Changing a minibinder against a Cyclophyllidea CS domain

The target was a CS domain from Cyclophyllidea: MASSSSSYTPPYAFISTENDIEYTIQIPDLKIVKKLFGPNLSDNGKIDCEIMETGFKFNFIGSKDLTGKNYTLFVSNFPSKINPCKSSWKPRNGAVDVRLRVSDNPKEVEAKLREERLIEEPEPTE

The starting design was an 80-residue minibinder: QEEEEEELEEFLELLRALFAGQGSASERLRRMWESFQQSYRFKREQMRKKGKPTERERRFLQSLLLNMKENIMYYARRNQ

Computed backbone of the complex, before any changes:
Amino acid sequence: MASSSSSYTPPYAFISTENDIEYTIQIPDLKIVKKLFGPNLSDNGKIDCEIMETGFKFNFIGSKDLTGKNYTLFVSNFPSKINPCKSSWKPRNGAVDVRLRVSDNPKEVEAKLREERLIEEPEPTE
Amino acid sequence: QEEEEEELEEFLELLRALFAGQGSASERLRRMWESFQQSYRFKREQMRKKGKPTERERRFLQSLLLNMKENIMYYARRNQ
């Protein structure tokens, strides 16, 4: 039997901007180390974020002082087609921002997001 | 603002019910609640020190609260 740590939904918010829906995923005590070259990296966990036309998948596995704090946020069936090439994600101390370029009016997209829960819960294995 | 207060009251009642019995709240819900409280308390403290929050900050807190309420209700209904 493959063993994996339990994960849970992090605190998060989303708001519309001029062209995007911006998610902010809160990871209390997340520390980001600035690199001289290359992207900033988390000092106390591993961040994986994949942006797709239909939503995004966020995964965090904590380490050091965040050991055992694992977060998953899988958003699917997004109510507007996302352009992954114009979307991005960026970690910062305490949070990860996910900026989604949408094809429809962002205020209308935000309203639809409030009407329906789009988060997929990974089914636990036996 | 009155809508926010009503939602907070409903959320607090849900939490009271979920944590009234030790065995009724799942570990997942407890961990979600703990991380939410840490994030929410931090943001509220920042806003108090700055005085009146901006509209963007208010929308952020509202979204944070509503999303947590919906997730708590989702898991509570499926488990109970």

Every structure and binding outcome described here was predicted by computer, not measured.

The first variant combined S39E and L64V. In the binder's second helix, S39 lay against target P11 and Q26, while L64, in the third, touched target P11 and Y12. Predicted binding was far weaker than for the starting design, and no reliable pose emerged. A crowded charge or a shortened hydrophobic side chain near P11 could have been responsible.

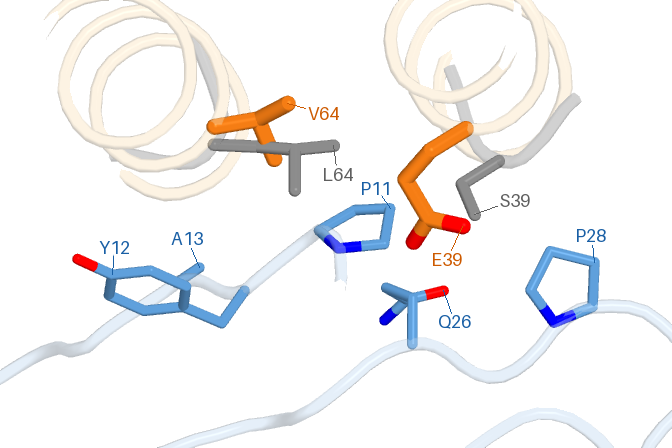
S39E and L64V laid onto the earlier design's pose, with old side chains in gray, new ones in orange, and target P11, Y12, A13, Q26 and P28 in blue. The close-ups each come from a single predicted structure, whose polar contacts are dashed; a bond that most other predictions lack is treated as absent in the text.

Y74L replaced a third-helix tyrosine that rested on target R117. The predicted effect was negative. Leucine still touched R117, and binder R78 reached target E121, but an aliphatic side chain may have suited arginine's flat, charged end less well than a ring did.

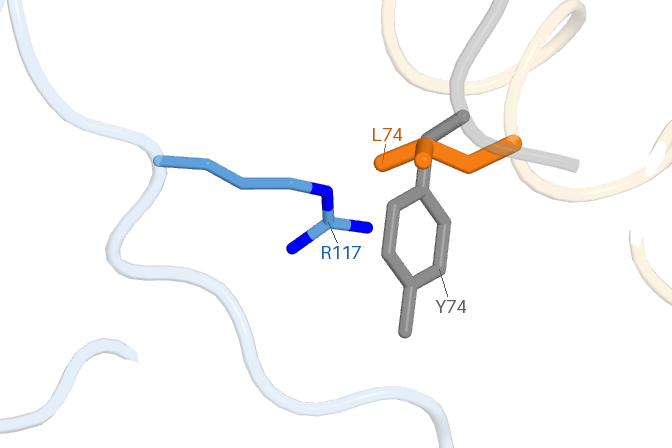
Y74L beside target R117.

R48K altered a second-helix residue with no lasting target contact. Predicted affinity was essentially unchanged, and the change was not kept. Lysine also stayed clear of the target, which probably explained the result, although binder M32 lost contact with target Y8.

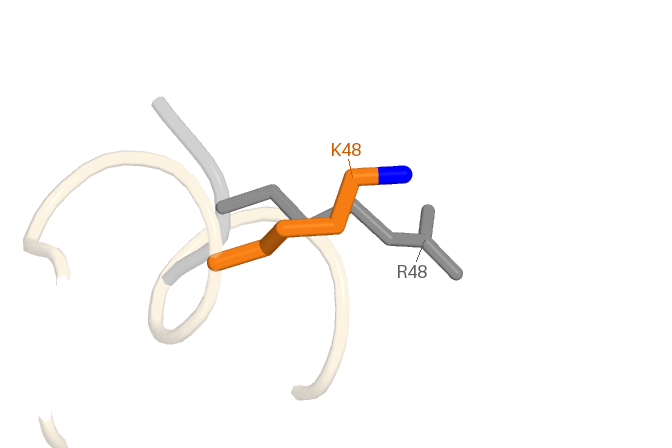
R48K, with no target residue close enough to draw.

Next came S35V with Y75H. S35, in the second helix, touched target P11, while Y75, in the third, lay against target E121 and hydrogen-bonded to it. The variant was predicted to bind about as well as the start, which remained the running best. Valine reached target P11, P28 and Y71, whereas histidine only grazed R117 and E121, so a gain and a loss may have cancelled.

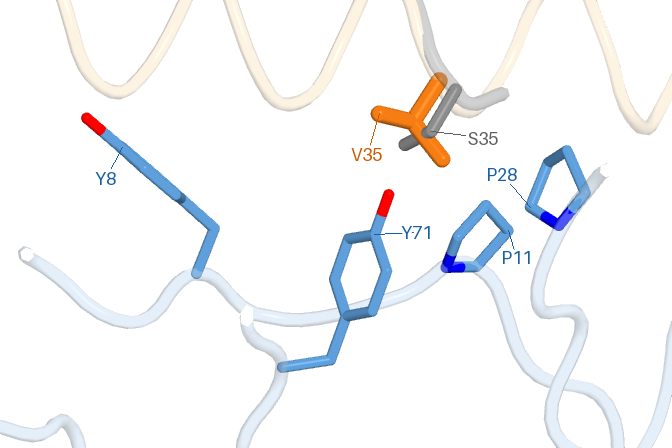
S35V among target Y8, P11, P28 and Y71.

Y74D put an acid in place of the ring that leaned on target R117. Predicted affinity decreased. The binder could not be placed with confidence, leaving the loss of aromatic packing as a tentative explanation.

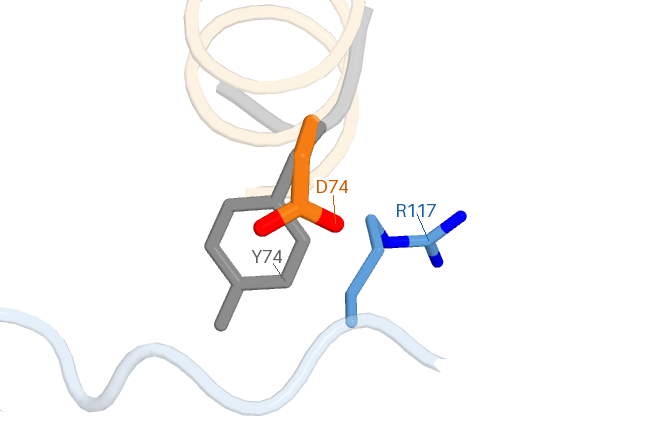
Y74D near target R117.

Y74Q exchanged the same partner of target R117 for a neutral, polar side chain. This variant was predicted to bind worse. Its pose was uncertain, but the result suggested that aspartate's charge had not been the only problem.

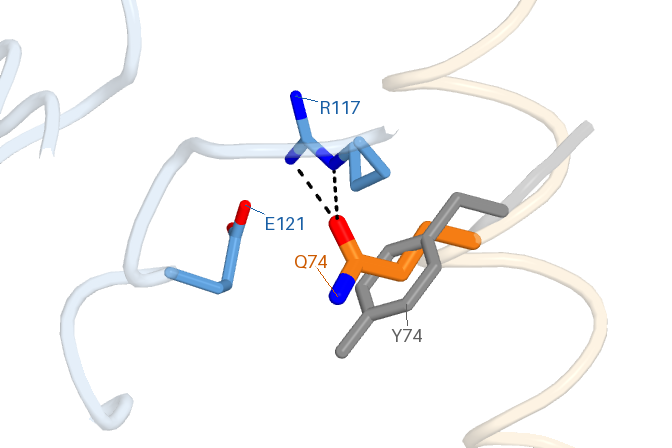
Y74Q with target R117 and E121.

S39L replaced the serine beside target P11 and Q26. Predicted binding was weaker. Leucine kept both contacts, but binder R28 lost its hydrogen bond to the target S7 backbone, and binder M32 and Q38 stopped packing against target Y8 and P28, respectively. The extra bulk may have nudged the second helix out of place.

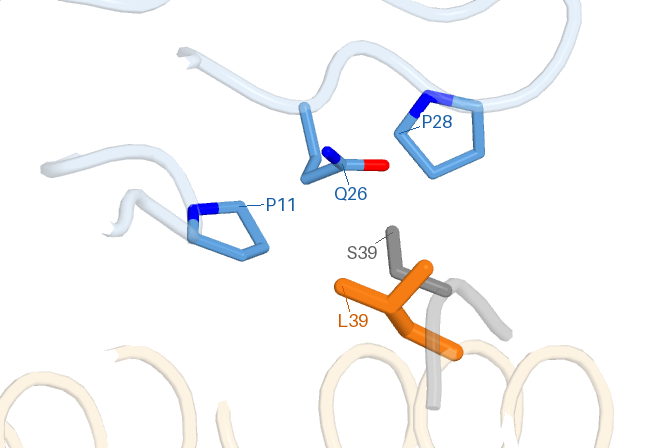
S39L with target P11, Q26 and P28.

F36I changed a second-helix residue that only brushed target P11. The predicted effect was negative, and there was no dependable pose. So faint a contact did not explain this, though the ring may have supported the binder's own fold.

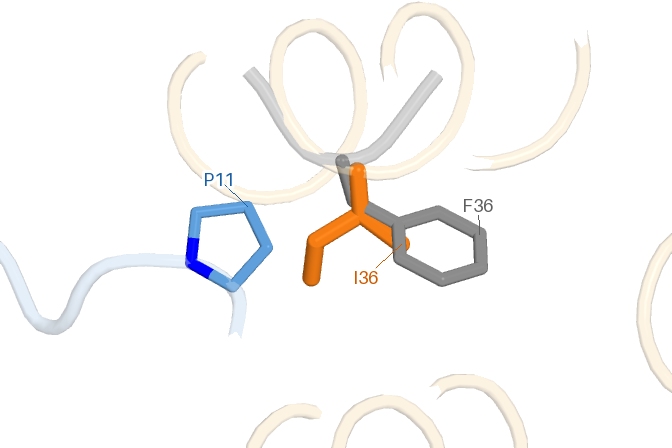
F36I near target P11.

R28L was then paired with L64V. In the second helix, R28 hydrogen-bonded to the target S7 backbone, lay against Y8 and formed a salt bridge with E121, while binder L64 covered target P11 and Y12. Predicted affinity decreased sharply, with no trustworthy placement of the binder. Both variants containing L64V had fared very poorly, but neither isolated it, and losing the arginine could also have been costly.

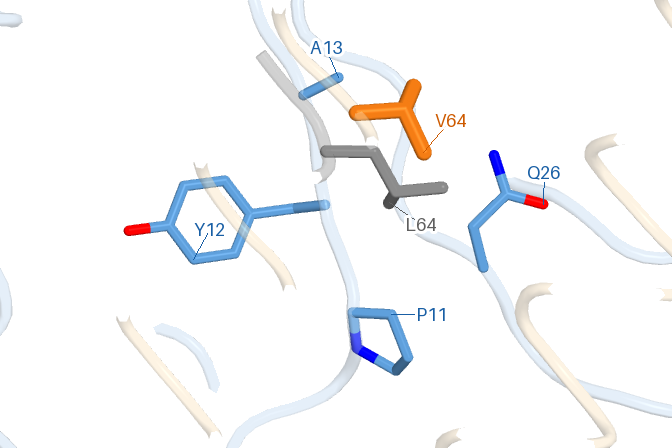
L64V with target P11, Y12, A13 and Q26.

S35A removed the hydroxyl from the serine touching target P11. The variant was predicted to bind better and became the running best. Alanine contacted target P11, P28 and Y71, although binder M32 let go of target Y8. These rings probably preferred a nonpolar neighbor. Valine had reached the same three, but its own effect could not be separated from that of Y75H.

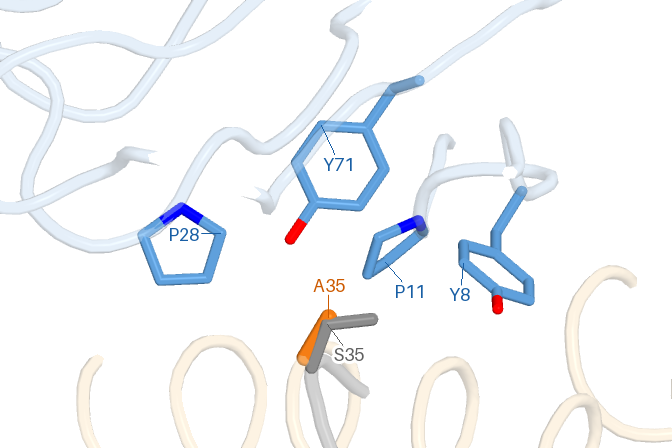
S35A among target Y8, P11, P28 and Y71.

With S35A in place, Y74D again replaced the tyrosine on target R117. Predicted binding was much weaker than for the running best. Aspartate touched R117 and formed a salt bridge with it, and binder R28 gained one with target E121, while binder Y75 lost a hydrogen bond to target T9. Pairing charges apparently could not substitute for the broad face of a ring.

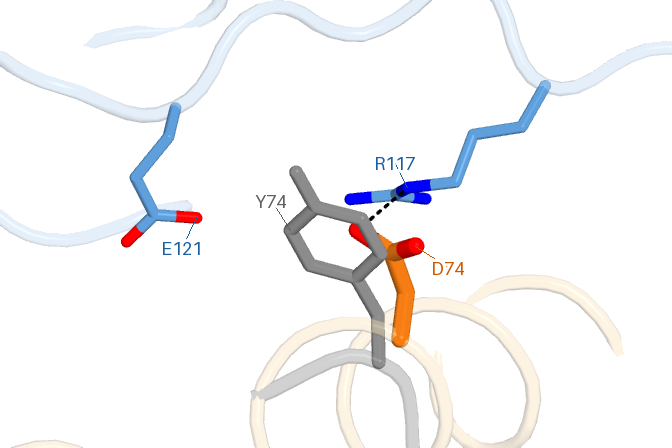
Y74D with target R117 and E121.

P53A, in a binder loop, came with M68Q, in the third helix. Neither original residue touched the target consistently. Predicted affinity decreased. Alanine stayed away and glutamine only skimmed target P10 and P11, so the contacts offered little explanation. Either change might have unsettled the binder itself.

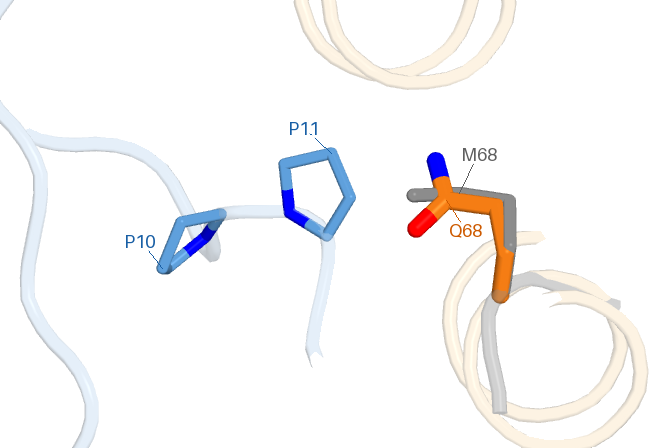
M68Q near target P10 and P11.

The next variant carried R31A and N71L. In the running best, second-helix R31 lay against target Y8 and hydrogen-bonded to the G68 backbone, while third-helix N71 hydrogen-bonded to target R117. Together, their predicted effect was negative. Alanine still touched Y8, leucine met target T9, and binder M32 gained contact with both. However, the two hydrogen bonds disappeared, along with that from binder Y75 to T9, and the added packing seemingly did not compensate.

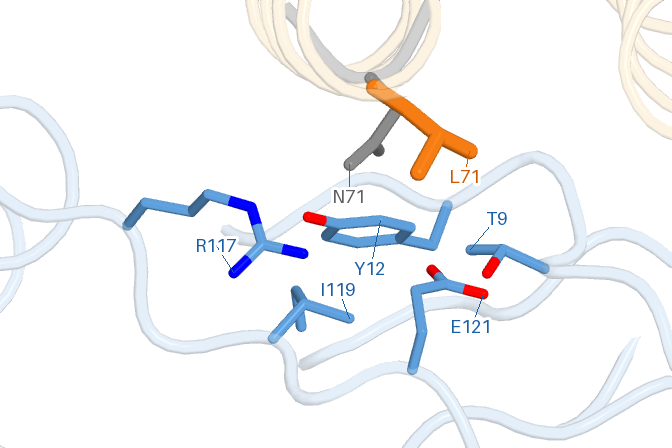
N71L with target T9, Y12, R117, I119 and E121.

R31W and Q38Y introduced two aromatic rings into the second helix. R31 had contacted target Y8 and G68, while Q38 had touched target P28 and hydrogen-bonded to D29. The pair was predicted to bind far worse. Tryptophan lay against target Y8, K69 and Y71, hydrogen-bonding to the last, and tyrosine retained P28. The bonds to G68 and D29 were gone, however, and either that loss or the added bulk may have outweighed the new contacts.

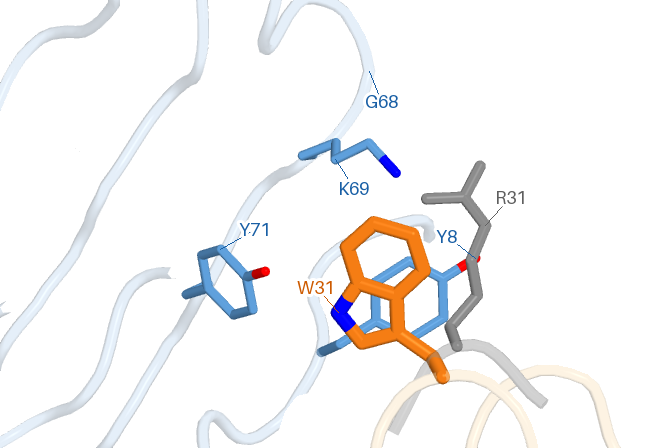
R31W among target Y8, G68, K69 and Y71.

Q62F replaced a third-helix glutamine that had no stable partner on the target. Predicted affinity increased, and the change joined S35A in the running best. Phenylalanine settled against target R114, plausibly extending the interface with another pairing of a ring and an arginine.

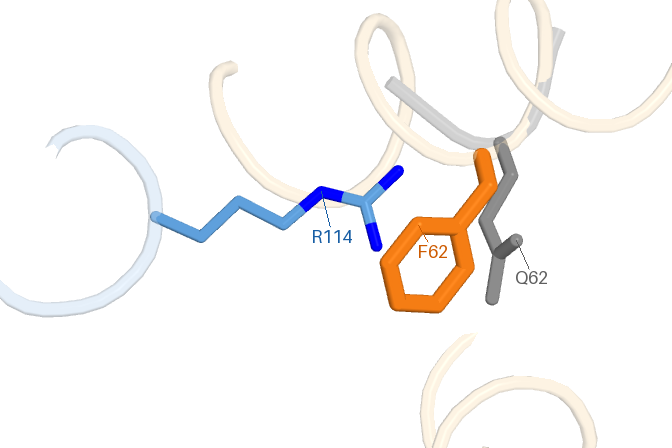
Q62F beside target R114.

E9D was combined with Q38R. E9, in the first helix, had no persistent target contact, and Q38 now only rested on target P28. Predicted binding was stronger, and both changes were kept. Binder D9 stayed off the interface, while R38 retained P28 and formed a salt bridge with target D29. Binder E27 gained contact with target Y8, and binder M32 with target T9 and P10. Meanwhile, binder R31 lost its bond to target G68, and F62 parted from target R114. The salt bridge was a plausible contributor, but neither change was tested alone.

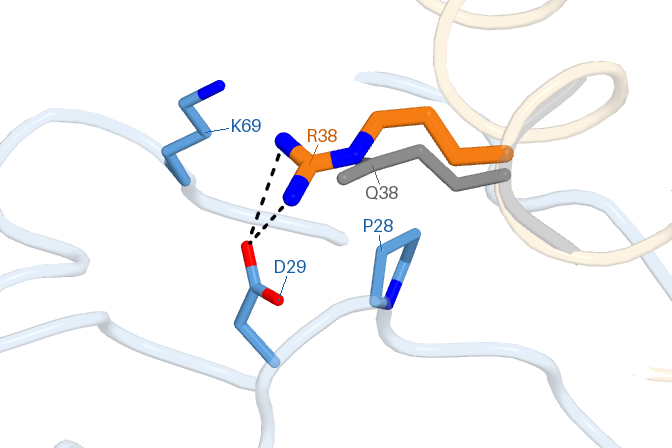
Q38R with target P28, D29 and K69.

The best design overall carried E9D, S35A, Q38R and Q62F, and was predicted to bind far better than the start: QEEEEEELDEFLELLRALFAGQGSASERLRRMWEAFQRSYRFKREQMRKKGKPTERERRFLFSLLLNMKENIMYYARRNQ

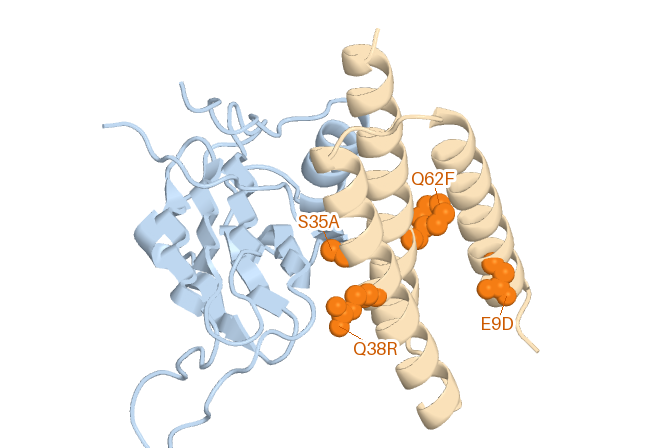
The final complex, with the target in pale blue, the binder in pale orange, and side chains that differ from the start as orange spheres.

The predictions favored an interface carried by the binder's second and third helices. In the second, E27, R28, R31 and M32 gathered around the target's S7 to P10 loop. Near target P11 and P28, the preferred residues were a small, nonpolar alanine at 35, phenylalanine at 36 and a compact serine at 39. Arginine at 38, introduced alongside E9D, complemented target D29.

In the third helix, binder R56 and R59 paired with target E22 and E110, and hydrophobic F60 and L64 covered target P11 to A13 and T24. Polar S63 and N67 bonded to the target backbone at F14 and Y12. None of these was changed alone, so their roles rested mainly on the modelled structure. Around target R117 and E121, binder E70, N71 and Y75 supplied hydrogen bonds, and tyrosine at 74 outperformed every replacement tried. Phenylalanine was also favored at 62, although its contact with target R114 did not persist.

The predictions argued against enlarging binder position 39 or giving up the rings at 36 and 74, even for a salt bridge at the latter. Less certainly, because these changes came in pairs, they also discouraged shortening L64, removing the polar contacts of R28 and N71, and placing bulky aromatics at both 31 and 38.